Target: sporulation protein YabP: MEHSISLKDRSNLVISGVDHIYSFNDKRVELLTSAGRLIVEGEGLDMNKLNLEESIISVEGTVNSINYAKDKKPEEKFFKKVFK

Starting nanobody, numbered sequentially along the chain: QVQLVESGGGLVQAGGSLRLSCAVSGRSVSLAVVGWFRQAPGKEREFVAGIYTISGRTYVADSAKGRFTISRDNAKNSVYLQMDSLKPEDTALYYCAAHVMTIPGRGGGVTNDNYWGQGTQVTVSS

Backbone model:
């Protein structure tokens, strides 16, 4: 499962290789991907176009930043924490 | 109302195999993080294996790596733990947990809720 991002006109962001969505609102989206945790910030962000069969998320709106978190916690710790 | 029901436990000799099932009702398992945990008497609960049902990507704890495989069947709304090369130290109550995602309509944020099954006993004789 390969992770990629594609951003057109700073307003149509397609993200593949999505494992989990931590949070989403009109200003911020936080995801887990096969390449790590991804944080998207912007304005008017809308995730109505979600293709779960291919692990692809389409985000529309104004994209201000796309950052990969530096935190590389072991996955076992993530699974132990997420079910608390 | 989400419910998780484990099955497939039993008594097996060392070196044998078992396949555990976690059947989910009340909600689709396709938007979840699902894990298998185990607890032996007098010990703390231990993570065994997990799966991101959106992508199908898996992770297996070191104690079970190479011997256990976790998988999903979205059509049956179920997650499985295939356990091979079983050892007496694998004896425990095995239970599944699901971290189920809800994507609300426009203007709402993503929410996640946790659910646990009641467990299925695995006993490995030497």

Every structure and binding outcome here is a computational prediction, and none comes from an experiment.

## Design 1

What does threonine in place of Ile51 do in the nanobody's CDR2?

Prediction: The design is a poorer predicted binder, and the starting sequence remains the incumbent. Either side chain only grazes the target's Phe79, so the cause is probably indirect. The smaller, polar residue may unsettle the loop, as the binder's Tyr52 loses its hydrogen bond to the target's Glu75.

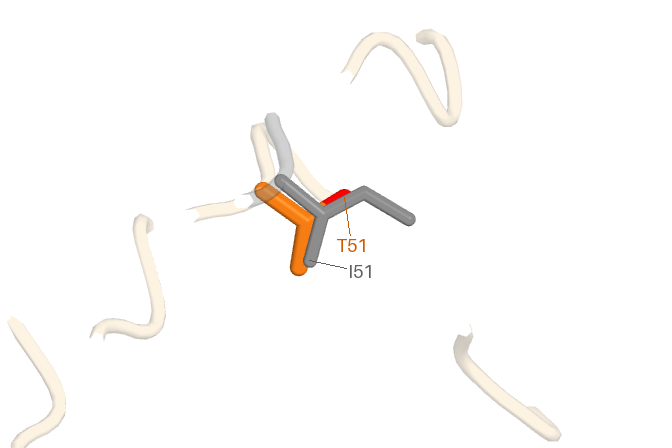
Threonine in place of Ile51, with no target residue near enough to draw; close-ups show old side chains in gray, new ones in orange and target residues in blue. These views use one predicted model apiece and draw its polar contacts as dashes; only those that persist from model to model count as bonds in the text.

## Design 2

How does leucine in place of Tyr52, in CDR2, affect the complex?

Prediction: It is predicted to destabilize the complex. Tyrosine rests against the target's Asp19, Leu32, Phe78 and Phe79 and hydrogen-bonds to Glu75. Leucine keeps the contacts with Asp19 and the phenylalanines, but it falls short of Leu32 and has no hydroxyl for Glu75. Hydrophobic character alone appears insufficient here.

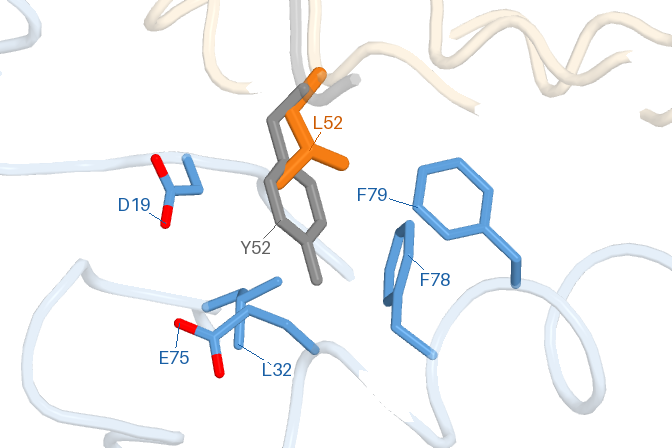
Leucine in place of Tyr52, with target Asp19, Leu32, Glu75, Phe78 and Phe79.

## Design 3

What follows from tyrosine in place of Arg57 in CDR2?

Prediction: A weaker binder is expected. Arginine forms salt bridges with the target's Asp19 and Glu75 and touches Ser34, whereas tyrosine lies against the target's Lys73. A neutral ring cannot offset the charge of those acidic residues, which probably accounts for the loss.

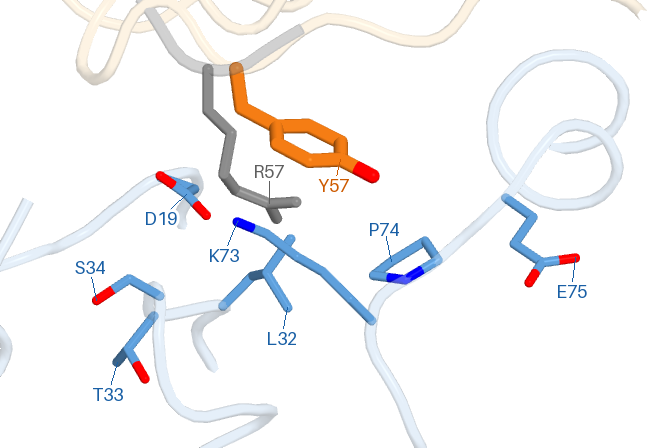
Tyrosine in place of Arg57, with target residues including Asp19, Ser34, Lys73 and Glu75.

## Design 4

How does the nanobody fare with histidine in place of Tyr52?

Prediction: It is less likely to bind, by the model. Histidine preserves the hydrogen bond to the target's Glu75 and the contact with Phe78, but gives up Asp19, Leu32 and Phe79. Taken with the leucine result, this suggests that the site needs tyrosine's broad surface together with its polar tip.

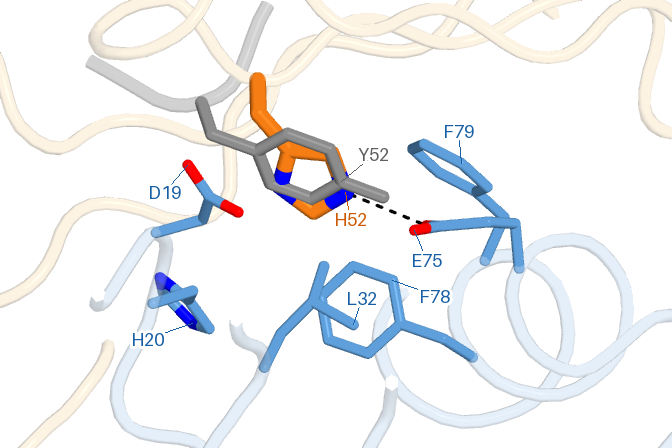
Histidine in place of Tyr52, with target residues including Asp19, Leu32, Glu75, Phe78 and Phe79.

## Design 5

What is the effect of threonine in place of Arg57?

Prediction: This substitution yields a poorer predicted binder. Threonine hydrogen-bonds to the target's Asp19, but the salt bridges to Asp19 and Glu75 are gone, as is the binder's Tyr52 bond to Glu75. A short, neutral donor seems no match for a long, positively charged side chain.

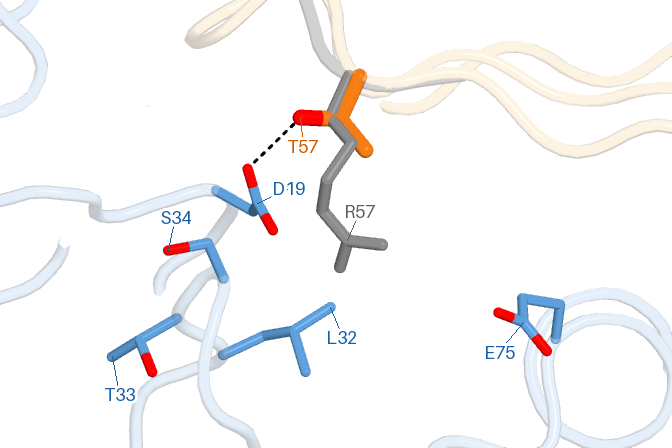
Threonine in place of Arg57, with target residues including Asp19, Ser34 and Glu75.

## Design 6

What happens with asparagine in place of Tyr52?

Prediction: The design is expected to be a much weaker binder. The model cannot settle on a reliable arrangement of the complex, so no new contacts can be described. A small polar amide plausibly leaves bare the hydrophobic surface that tyrosine covers on the target's Leu32, Phe78 and Phe79.

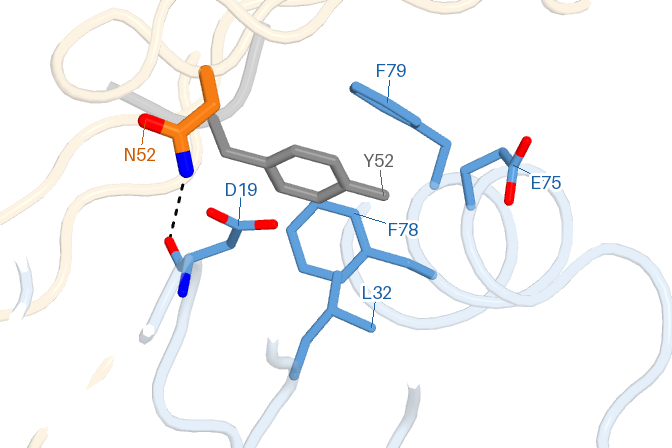
Asparagine in place of Tyr52, with target Asp19, Leu32, Glu75, Phe78 and Phe79.

## Design 7

In CDR1, what comes of tyrosine in place of Val33?

Prediction: The model makes this design less likely to bind. Valine touches the target's His20 and Phe79, while tyrosine spreads across Phe78, Phe79, Val82 and Phe83 and hydrogen-bonds to the Phe79 backbone. However, the binder's Tyr52 loses its bond to target Glu75, and its Val110 leaves target Ile21. The larger ring may win its contacts at its neighbors' expense.

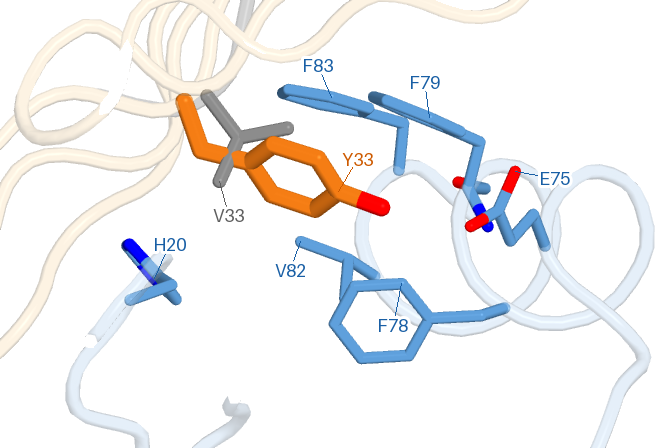
Tyrosine in place of Val33, with target residues including His20, Phe78, Phe79, Val82 and Phe83.

## Design 8

How does proline in place of Tyr52 compare with the incumbent?

Prediction: It is a poorer predicted binder. Of tyrosine's target partners, proline retains only Asp19, and the binder's Arg57 also loses its salt bridge to target Glu75. Like the other replacements at this position, proline appears unable to span both the hydrophobic patch and its acidic edge.

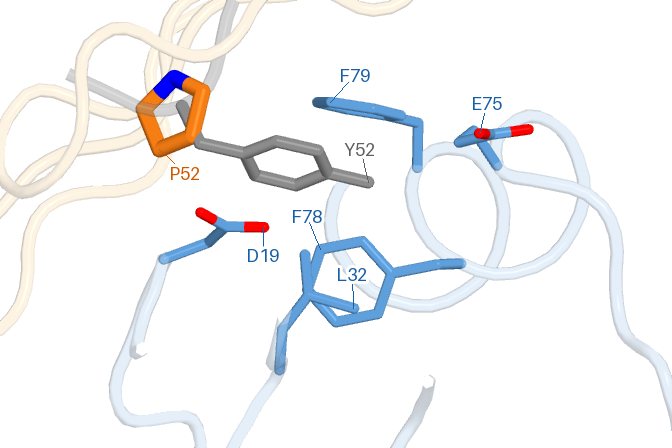
Proline in place of Tyr52, with target Asp19, Leu32, Glu75, Phe78 and Phe79.

## Design 9

What does proline in place of Val34 do in CDR1?

Prediction: The substitution is predicted to destabilize the complex. Both residues have only marginal contact with the target's Phe79 and Phe83. Elsewhere CDR2 gains hydrogen bonds to target Asp19 and His20, but the binder's Leu31 parts from target Leu52, and its Phe47 from Glu76 and Lys80. Proline's constrained backbone may shift how the nanobody sits.

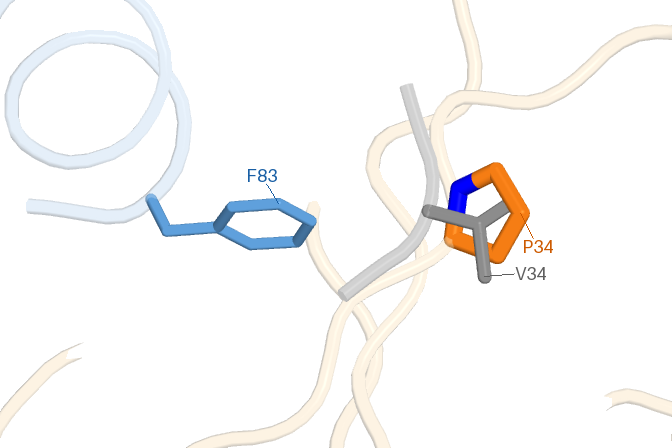
Proline in place of Val34, with target Phe83.

## Design 10

How does glutamate in place of Tyr59, in CDR2, change the picture?

Prediction: The result is expected to be a weaker binder. Tyrosine lies along the target's Glu75, Glu76 and Phe79. Glutamate still reaches Glu75 and Phe79, but brings its negative charge close to that of Glu75. Repulsion is a likely cause, and the binder's Tyr52 loses its bond to that same glutamate.

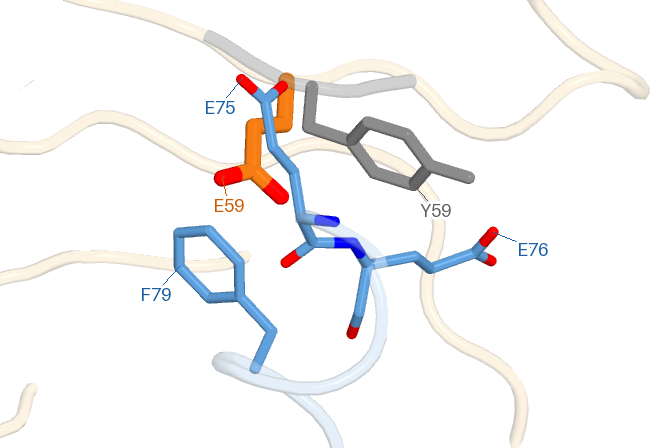
Glutamate in place of Tyr59, with target Glu75, Glu76 and Phe79.

## Design 11

What is the outcome with threonine in place of Ser28 in CDR1?

Prediction: Predicted binding is essentially unchanged, and the substitution is not kept. Neither residue makes lasting contact with the target, so the added methyl group presumably has little to act on.

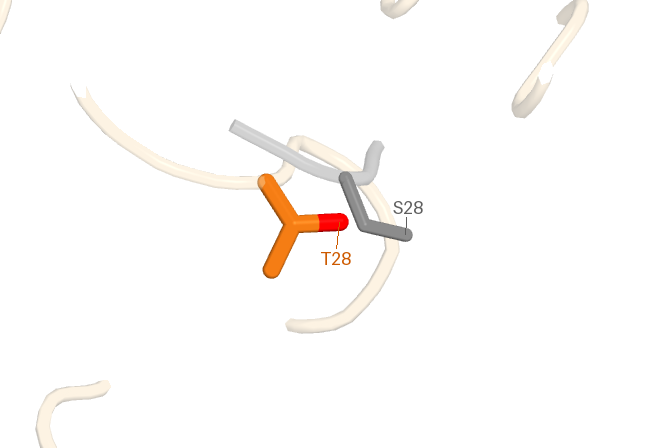
Threonine in place of Ser28, with no target residue near enough to draw.

## Design 12

What about proline in place of Val33?

Prediction: This design is less likely to bind, by the model. Proline meets the target's Phe78 but surrenders valine's contacts with His20 and Phe79. As with tyrosine at this position, the binder's Tyr52 bond to target Glu75 disappears, suggesting that valine's shape helps the surrounding residues fit.

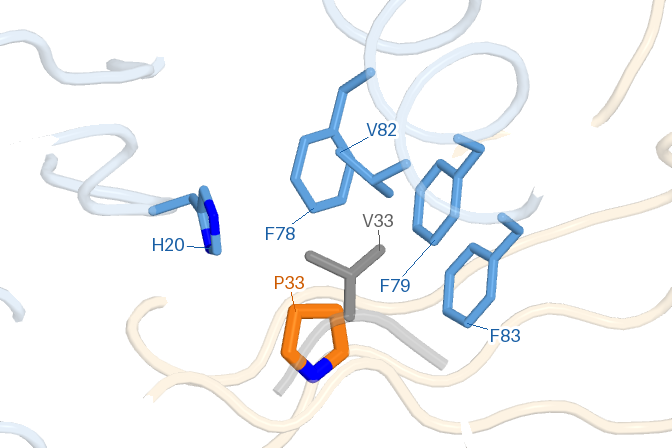
Proline in place of Val33, with target residues including His20, Phe78 and Phe79.

## Design 13

How does the complex respond to arginine in place of Gly50 in CDR2?

Prediction: It is predicted to be about as stable as before, so the starting sequence stays the incumbent. Glycine scarcely reaches the target's Phe79, whereas arginine lies against Phe79 and Glu75, without forming a salt bridge. The binder's Asn112 gains a hydrogen bond to target His20, but its Phe47 and Tyr52 both lose contacts. Gains and losses appear to cancel.

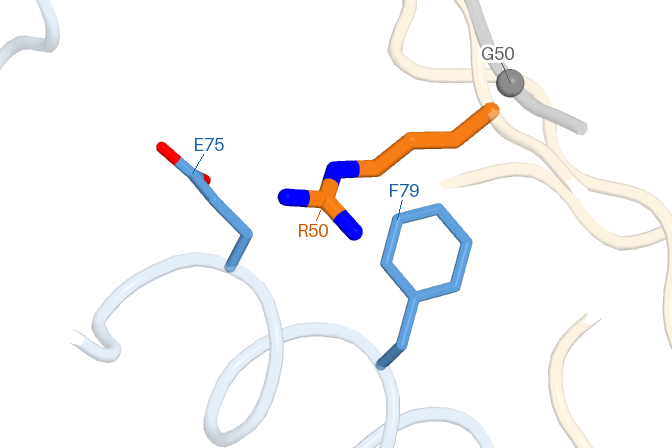
Arginine in place of Gly50, with target Glu75 and Phe79.

## Design 14

What does tyrosine in place of the binder's Ser55 do in CDR2?

Prediction: It makes a far poorer predicted binder. The serine hydrogen-bonds to the target's Asp19, while tyrosine touches and bonds to the target's own Ser55. The binder's Ile54 loses its backbone bond to that target serine, and its Tyr52 loses the bond to Glu75. The bulky ring may force the loop out of position.

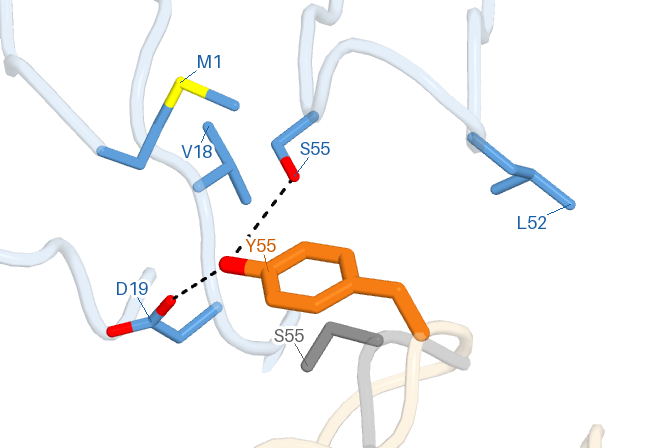
Tyrosine in place of binder Ser55, with the old binder laid onto the new pose and target residues including Asp19, Leu52 and Ser55.

## Design 15

What is the effect of aspartate in place of Thr53 in CDR2?

Prediction: The design is expected to be a stronger binder and becomes the incumbent. Threonine has no persistent target partner, but aspartate rests against the target's His20 and hydrogen-bonds to it, a natural pairing of carboxylate and imidazole. The binder's Ile54 now touches target Val18 and His20, and trades its backbone bond to target Ser55 for a backbone-to-backbone bond with Asp19. The loop seems better seated on this strand.

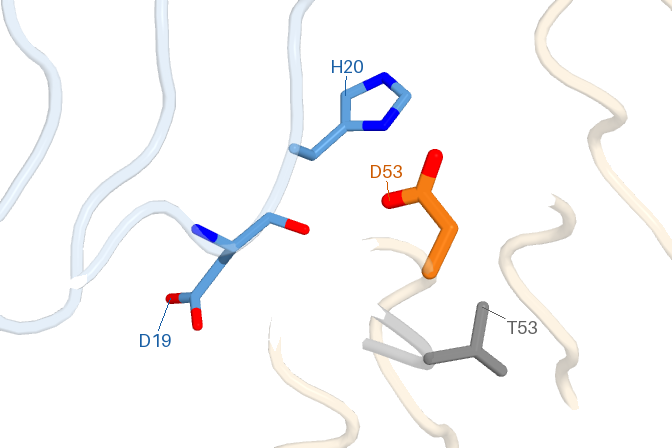
Aspartate in place of Thr53, with target Asp19 and His20.

## Design 16

With Asp53 carried forward, what follows from aspartate in place of Asn114 in CDR3?

Prediction: The substitution is predicted to stabilize the complex and joins the incumbent. Asparagine hydrogen-bonds to the backbone of the target's Val82. Aspartate bonds to the Lys84 backbone instead and lies against Phe83 and Lys84, while the binder's His99 takes up a bond to the Val82 backbone. Negative charge may suit this lysine-rich end of the target, although no salt bridge appears.

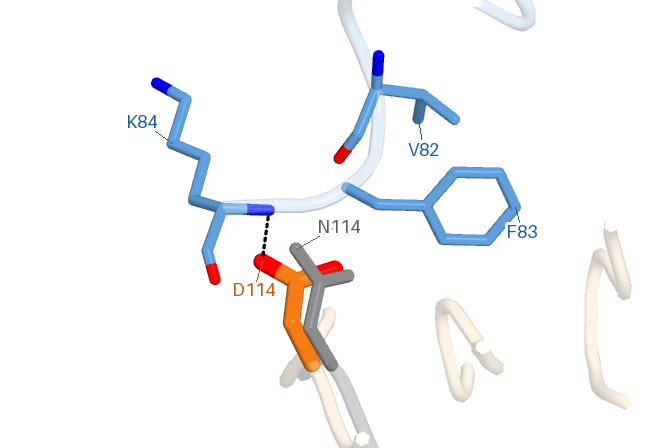
Aspartate in place of Asn114, with target Val82, Phe83 and Lys84.

## Design 17

How does the incumbent fare with glycine in place of its Ser55?

Prediction: It is about equally likely to bind, by the model, and serine stays. Serine touches the target's Met1 and hydrogen-bonds to Asp19, whereas glycine makes a backbone-to-backbone bond with target Leu52. One bond may compensate for the other. Set beside the tyrosine result, this suggests that small size matters more here than the hydroxyl.

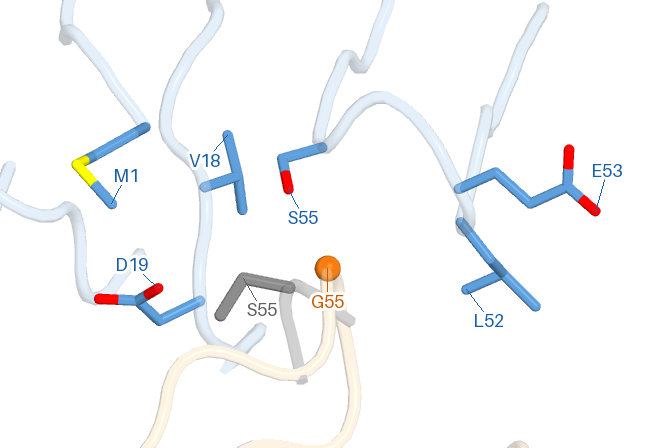
Glycine in place of binder Ser55, with target residues including Met1, Asp19 and Leu52.

## Design 18

What happens with tyrosine in place of Asn112 in CDR3?

Prediction: This is a better predicted binder and becomes the incumbent. Asparagine only skims the target's His20, Ile21 and Tyr22. Tyrosine reaches far enough to lie against His20 and hydrogen-bond to the Ile21 backbone. The binder's Met101 also meets target Leu50, and its Arg106 gains salt bridges to Asp46 and Glu60, so part of the benefit may come from repositioning CDR3.

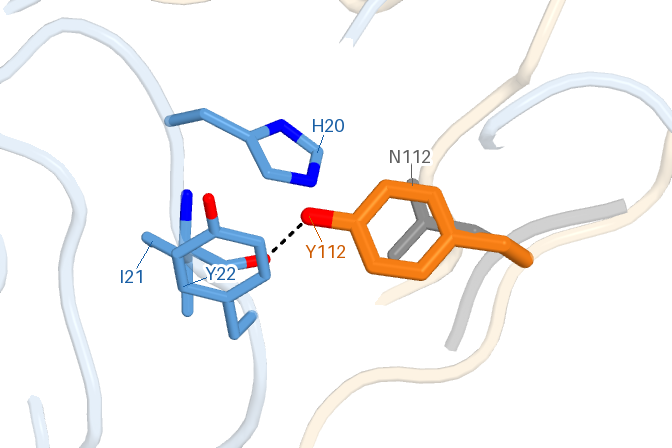
Tyrosine in place of Asn112, with target His20, Ile21 and Tyr22.

## The overall best design

Design 18 combines Asp53, Tyr112 and Asp114. It is a far better predicted binder than the starting nanobody, and its interface is modelled with confidence.

Final sequence: QVQLVESGGGLVQAGGSLRLSCAVSGRSVSLAVVGWFRQAPGKEREFVAGIYDISGRTYVADSAKGRFTISRDNAKNSVYLQMDSLKPEDTALYYCAAHVMTIPGRGGGVTYDDYWGQGTQVTVSS

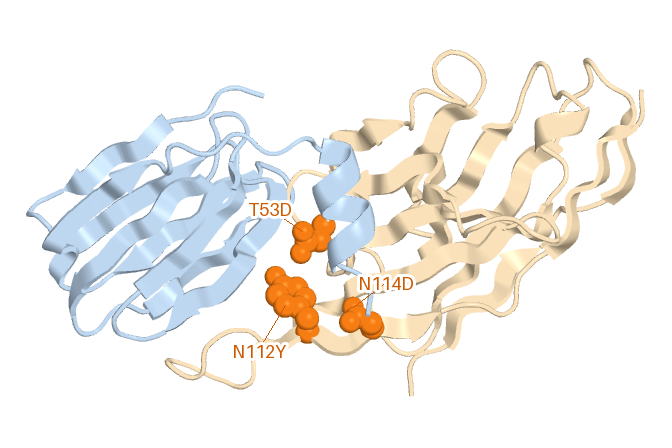
The whole final complex, with the target in pale blue, the binder in pale orange and the side chains that differ from the start as orange spheres.

## What does YabP want from a binder?

The predictions favor hydrophobic cover for the target's Phe78, Phe79 and Phe83, with polar partners around the edge. The binder's Tyr52 is central, offering a large ring to the hydrophobic patch and a hydroxyl to target Glu75. Compact Val33 and aromatic Tyr59 support it, and a long positive side chain, Arg57, pairs with target Asp19 and Glu75. The binder's Phe37, Phe47, His99 and Trp116 add to the cover, though their importance is untested.

The predicted gains come from binder positions with little or modest initial contact: aspartate at 53 for target His20, tyrosine at 112 for His20 and the Ile21 backbone, and aspartate at 114 for Phe83 and Lys84. The binder's Arg106 extends the modelled interface to target Asp46 and Glu60, but no substitution tests it directly.

In the binder, the predictions argue against shrinking Tyr52, removing the charge at 57, placing an acid at 59, adding a bulky ring at 33 or 55, putting proline at 33 or 34, and exchanging Ile51 for threonine. They favor new contacts that leave the network around the target's Asp19 and Glu75 intact.